Researcher: The target is a GyrI-like domain-containing protein from an unclassified Paenibacillus: MMKSIVEQQGTLKLAGFGVRTTNQEEAGPNGRIPALWTQYFQLAGTHSNEAQAQDDFIYGVYTDYETDASGAYTAFIGHAYDLDLPMTTETTGASAAANIQQIVVPSSMYRVFETRRGPMPQVVIEAWQEIWAYYETAAEQRAYTGDFERYDKNDYQDGEAAVRIYIAIKG

The starting minibinder is: MLSKEEMLEIIIQSKKDFRKALFDIYFKNKDDDDDDEELLEAIEKEMKKFKSFVKKVLKELEQ

This is the structural model for those sequences.
Amino acid sequence: MMKSIVEQQGTLKLAGFGVRTTNQEEAGPNGRIPALWTQYFQLAGTHSNEAQAQDDFIYGVYTDYETDASGAYTAFIGHAYDLDLPMTTETTGASAAANIQQIVVPSSMYRVFETRRGPMPQVVIEAWQEIWAYYETAAEQRAYTGDFERYDKNDYQDGEAAVRIYIAIKG
Amino acid sequence: MLSKEEMLEIIIQSKKDFRKALFDIYFKNKDDDDDDEELLEAIEKEMKKFKSFVKKVLKELEQ
């Protein structure tokens, strides 16, 4: 049984990469999220500095929902970034820097689920299955304004992590 | 002889293995400040391996 609490979170400003997709596409062989993780880690590797990131987290975001989870959405992987500062372009791998994007996840109330510590990525996959089951019967309604997985860069060890998953909720 | 469902499960497992490999590569090097080129080469190698494997399975499914 996964623990969860309700938290208010302020606006989240991220730099990274995004792609438009559906759960149906991602379930098949032509899913776009694997390439998105590749792209993000190529950026993070070439930028190798904490001065650009505003915290020690990687964010996996699902936003811009067409309707709800059954429709199209934007998947985005990134880190907190000061949008008022210029992006550095002095890294190797110029293609990663040339394609960097910025998004804003609006402030919201969230139900925050914390996974058990477990093997990546299986622990996150299992957590989403529990979250979907939770909302099949919950009176609480999802807002679909932006949901995210928050990965602590200092927590990953021996192929395992504990991950927080933030589900935007109404009111 | 594998069914279509079994081939799709293989692709799903390959995605999981790839995600783990990326995390392992990135976080293995977090204490090594200077080896961006080695990191990027490792990522590229895993990406090519993953794409090649998925392409092979897709050719078998299209038959």

Modeller: Every structure and effect on binding here is computed rather than measured.

Researcher: On the binder's first helix, R19 touches target W37 and P121, F23 target W37, F41, M120, Y151 and Y156, and F27 target K153 and Y156. Second-helix L58 meets target P29. Does R19->K/F23->W/F27->L/L58->H gain or lose affinity?

Modeller: It loses much predicted affinity. W23 reaches target I58 but leaves Y156, and L27 leaves K153. The new shapes may fit this largely aromatic patch poorly.

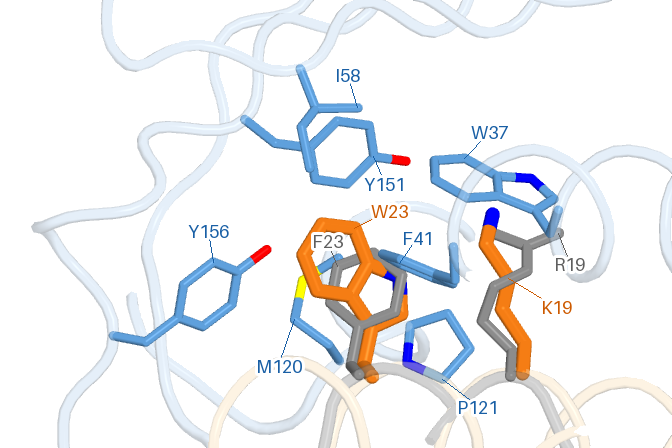
F23->W and R19->K near target W37, F41 and P121, with old side chains gray, new ones orange and target residues blue. Only one of the repeated predictions is pictured each time, with dashes for its possible hydrogen bonds; the text follows the consensus of the predictions, so the two can differ.

Researcher: Binder K30 grazes target K153, while second-helix L39 and F50 touch target G45 and P34. Does F27->V/K30->V/L39->Y/F50->M make a better binder?

Modeller: No, a worse one in the predictions. Y39 hydrogen-bonds to target F41's backbone, but V27 and V30 lose target K153, which may outweigh that gain.

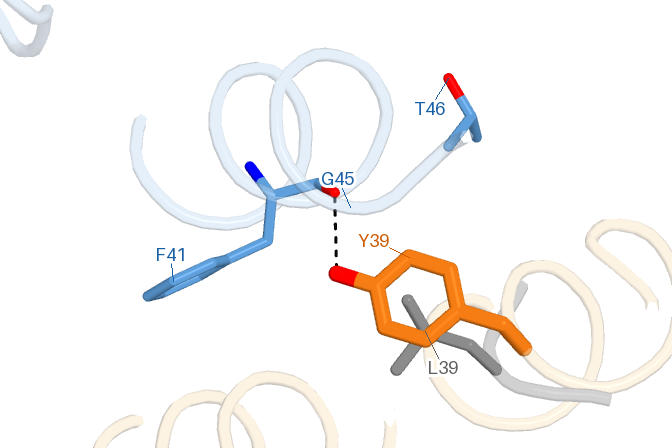
L39->Y beside target F41, G45 and T46.

Researcher: Binder V54 brushes target P29. Does R19->A/F23->M/K30->L/V54->A weaken binding?

Modeller: Yes, predicted binding falls sharply, with no reliable placement on the target. Removing both large side chains beside target W37 is a plausible cause.

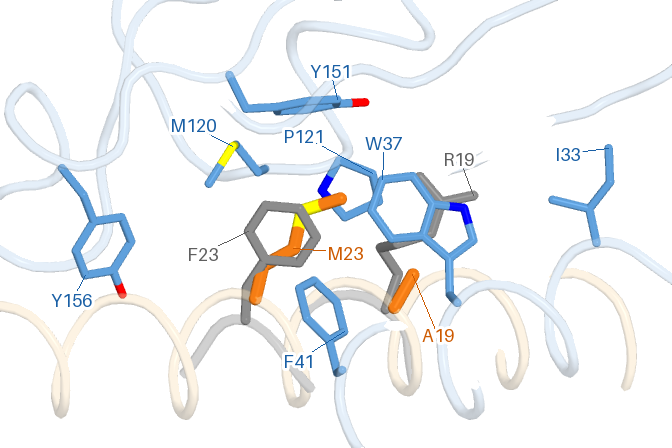
F23->M and R19->A near target W37, F41 and P121.

Researcher: Binder I12 skims target A27, K20 skims target P121 and Y156, and M47 contacts target T38. Which way does I12->N/K20->W/M47->S move affinity?

Modeller: Far down, as modelled. W20 settles against target P119, P121 and G159, but binder K16 and F23 lose contacts and S47 hardly reaches target T38. The tryptophan may displace its neighbours.

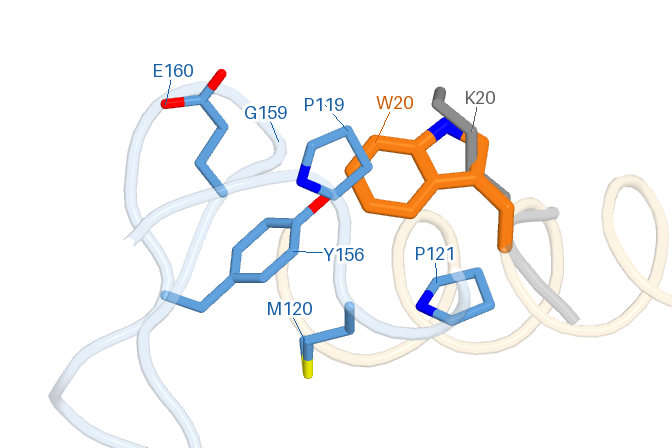
K20->W beside target P119, P121 and G159.

Researcher: Binder K15 hydrogen-bonds to the backbone of target E26 and G28. D36 grazes target G45, and A42 has no steady partner. Is K15->A/D36->N/A42->K/M47->L a better binder?

Modeller: No, it is predicted to be much worse. N36 bonds to target G45 and H47, but alanine cannot replace K15's hydrogen bonds, which probably anchor that end.

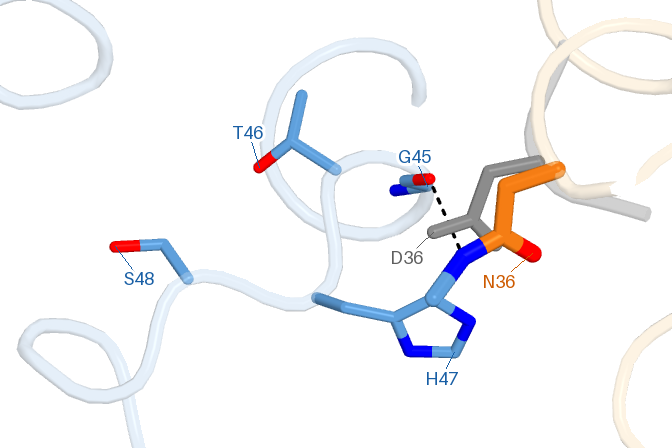
D36->N beside target G45 and H47.

Researcher: Binder I12 and K30 make only glancing contacts, and L58 rests on target P29. Does I12->Q/K30->R/L58->I weaken binding?

Modeller: No, it strengthens predicted binding and becomes the working design. Q12 hydrogen-bonds to target A27's backbone, and I58 retains the proline contact. R30 forms a salt bridge with target E50 and bonds to K153's backbone, as arginine's long, branched tip allows. These polar links likely help, though none is tested alone.

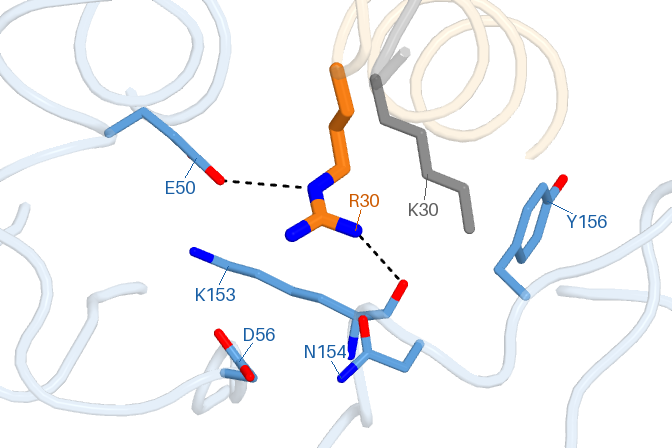
K30->R beside target E50 and K153.

Researcher: Binder Y26 now hydrogen-bonds to target E50, D36 holds target H47, L40 touches target Q42, and I43 target F41 and Q42. Does Y26->F/D36->N/L40->A/I43->E gain or lose affinity?

Modeller: It loses heavily in the predictions, with no dependable pose. Phenylalanine lacks the hydroxyl for target E50, and glutamate may be unwelcome beside target F41.

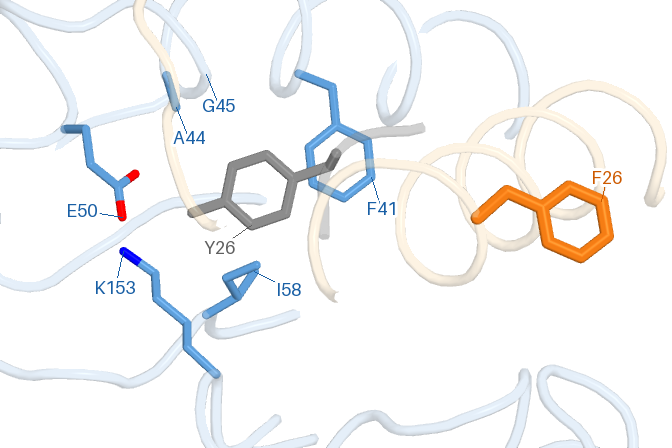
Y26->F near target F41 and E50, overlaid on the working design's pose.

Researcher: Binder Q12 bonds to target A27, D24 to target Y156, and K16 to target Q122 while lying across P121 and I125. Does Q12->S/K16->Y/D24->L improve the binder?

Modeller: No, the predicted result is far worse. Y16 preserves the lysine's contacts, so the hydrogen bonds lost at 12 and 24 are likelier causes.

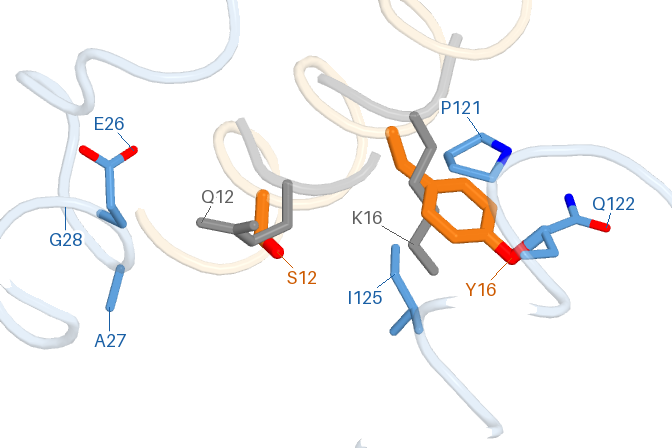
K16->Y and Q12->S near target A27, P121 and Q122.

Researcher: Binder F18 sits against target P34, and R30 pairs with target E50. Does F18->D/R30->D/L39->T/I43->N weaken binding?

Modeller: Yes, drastically in the model, leaving no trustworthy pose. D30 would probably repel target E50, while the other substitutions strip away hydrophobic surface.

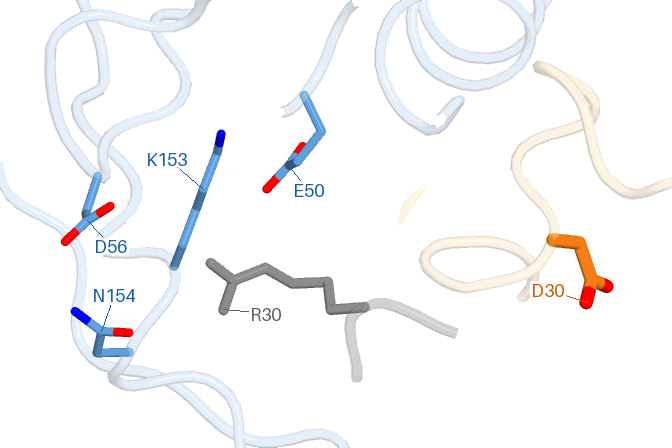
R30->D near target E50 and K153, overlaid on the working design's pose.

Researcher: Binder K16 and R19 share target P121, F27 meets target Y156, and I43 target F41. What happens to affinity with K16->Y/R19->S/F27->W/I43->T?

Modeller: Predicted affinity drops steeply, and the placement is uncertain. Lost packing at 19 and 43 or crowding at 27 could contribute.

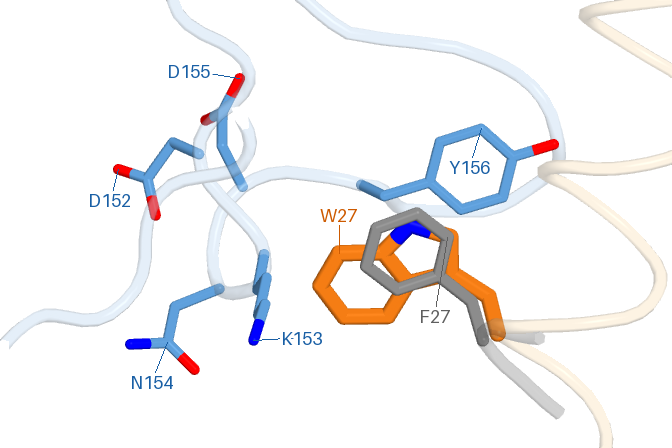
F27->W near target K153 and Y156.

Researcher: Binder F23 fills the aromatic patch, with K20 and D24 beside target Y156. Does K20->Q/F23->L/D24->E make a better binder?

Modeller: No, a much worse one computationally. Q20 gains backbone hydrogen bonds, but L23 loses target W37, Y151 and Y156, and E24 drops its bond. Leucine seems unable to span the patch.

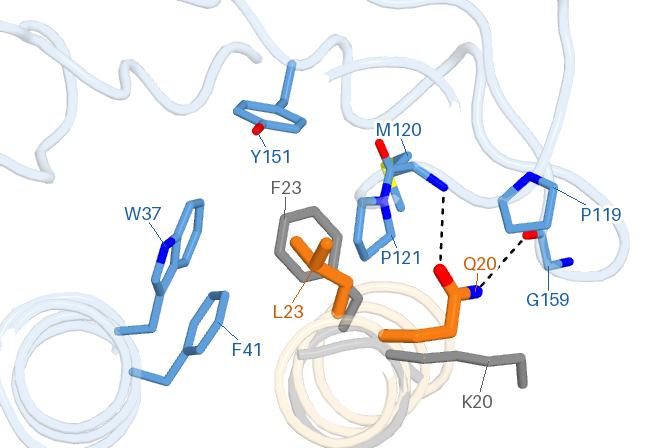
F23->L and K20->Q near target W37, F41 and M120.

Researcher: Binder K16 bonds to target Q122, D36 to target H47, and I43 leans on target F41. Does K16->I/D36->L/I43->K weaken binding?

Modeller: Yes, it is expected to. Both hydrogen bonds vanish, K43 finds no steady partner, and binder Y26 and R30 release target E50. Nonpolar packing apparently cannot replace those links.

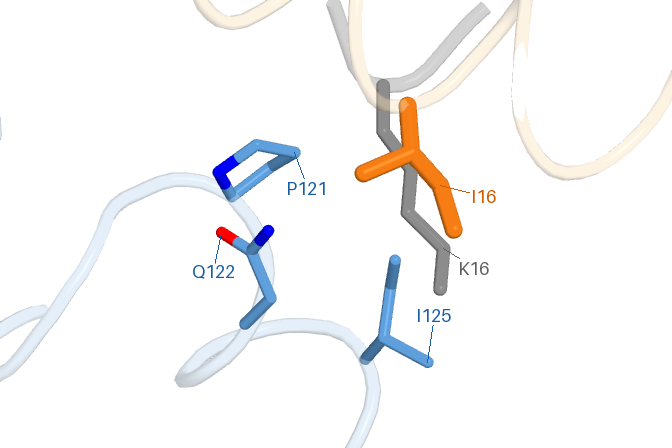
K16->I beside target P121, Q122 and I125.

Researcher: Binder K16, D24, F27 and R30 hold target Q122, Y156, K153 and E50. Does K16->E/D24->N/F27->N/R30->L gain or lose affinity?

Modeller: The prediction is a large loss, without a credible pose. Removing the salt bridge and an aromatic ring together may be too much.

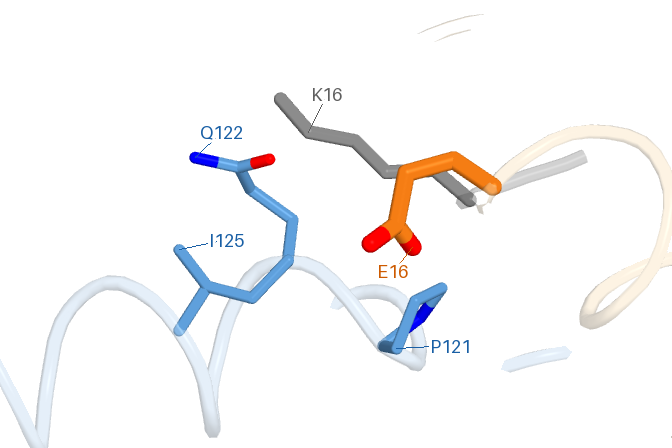
K16->E near target P121 and Q122, overlaid on the working design's pose.

Researcher: Binder L8 grazes target P29, L39 touches target G45, M47 touches target T38, and E44 has no steady contact. Is L8->Y/L39->Y/E44->N/M47->Y a better binder?

Modeller: Yes, by prediction, and it becomes the working design. Y8 covers target A27 through P29, Y47 covers target A35 and T38, and N44 hydrogen-bonds to target Q42. Y39 bonds to target F41's backbone and covers G45 and T46. Broad rings probably suit these small residues, although Y39 also appears in an earlier, weaker mutant and cannot take sole credit.

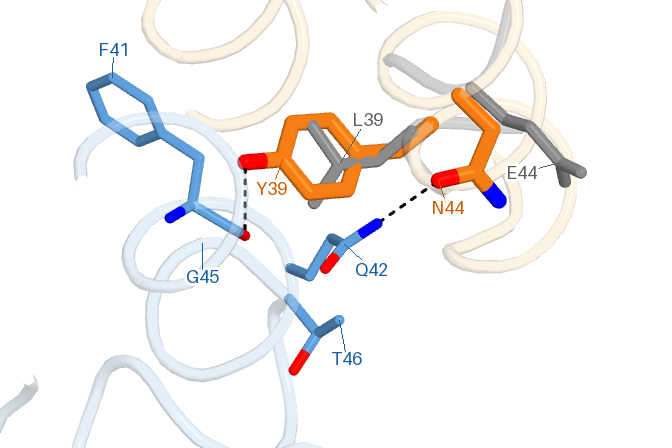
L39->Y and E44->N beside target F41, Q42 and G45.

Researcher: Binder Y26 now spans target F41, G45, E50 and I58. R19 still meets target W37, K20 brushes target P121, and D36 grips target H47. Does R19->G/K20->L/Y26->H/D36->A weaken binding?

Modeller: Yes, modelled binding weakens. G19 loses target W37, H26 loses target E50 and I58, and A36 loses contact. The smaller side chains presumably cannot reach.

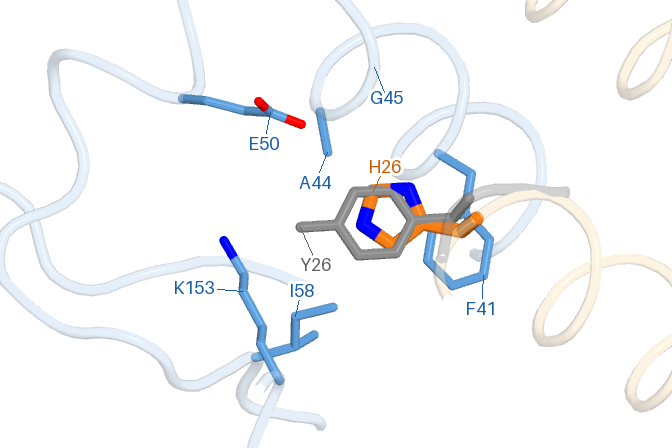
Y26->H near target F41, A44 and E50.

Researcher: Binder L22 lies against target W37 and F41, and K15 bonds to target E26 and G28. Which way does K15->D/L22->E/Y26->H move affinity?

Modeller: Sharply down in the predictions. H26 bonds to target E50 here, but D15 loses both backbone bonds, and E22 trades target W37 for T38. An acid likely suits that hydrophobic spot poorly.

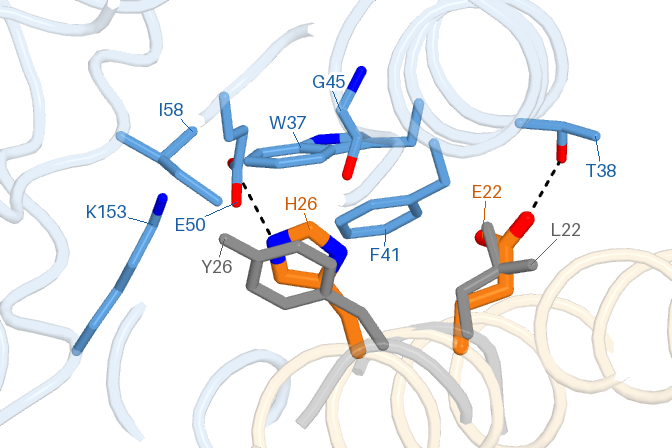
Y26->H and L22->E near target T38, F41 and E50.

Researcher: Binder M7 touches target P29, while Y26 and Y39 bond to target E50 and F41. Does M7->I/Y26->I/Y39->W make a better binder?

Modeller: No, a far worse one as predicted. I7 loses contact, I26 keeps only target F41, and W39 only target G45. The missing tyrosine hydroxyls probably matter.

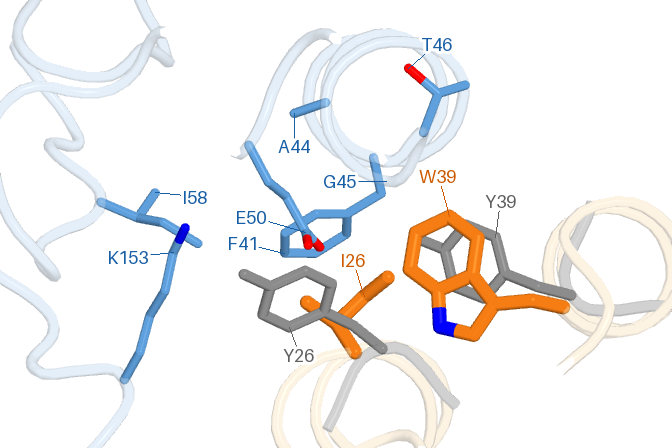
Y26->I and Y39->W near target F41, G45 and E50.

Researcher: Which design is best overall?

Modeller: The one carrying L8->Y/I12->Q/K30->R/L39->Y/E44->N/M47->Y/L58->I, predicted to bind far better than the start, with a confidently modelled interface: MLSKEEMYEIIQQSKKDFRKALFDIYFKNRDDDDDDEEYLEAINKEYKKFKSFVKKVIKELEQ

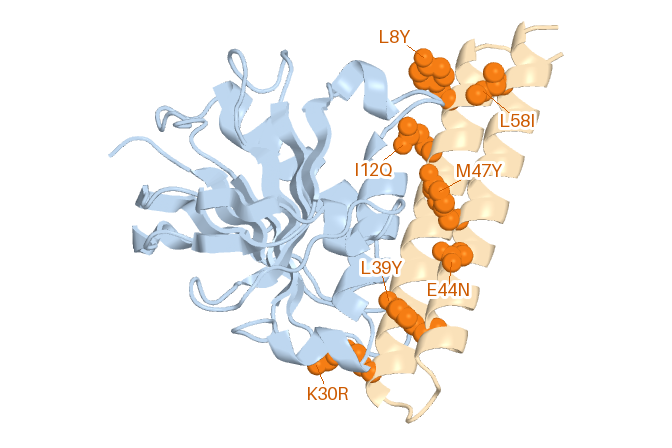
The final complex, with target pale blue, binder pale orange and side chains differing from the start as orange spheres.

Researcher: What does this target want from a binder?

Modeller: With the caveat that substitutions come in groups, the predictions favor a first helix presenting F18 to target P34, and R19, L22, F23 and F27 to the patch around target W37, F41 and Y156. Around that core, they favor K15 and Q12 for target backbone, K16 for target Q122, D24 for target Y156, Y26 and R30 for target E50, and D36 for target H47. Tyrosines at binder positions 8, 39 and 47, with N44, extend the edges. They disfavor resizing F23 or F27, placing acids at binder positions 15, 18, 22 or 30, and giving up hydrogen bonds for nonpolar contact.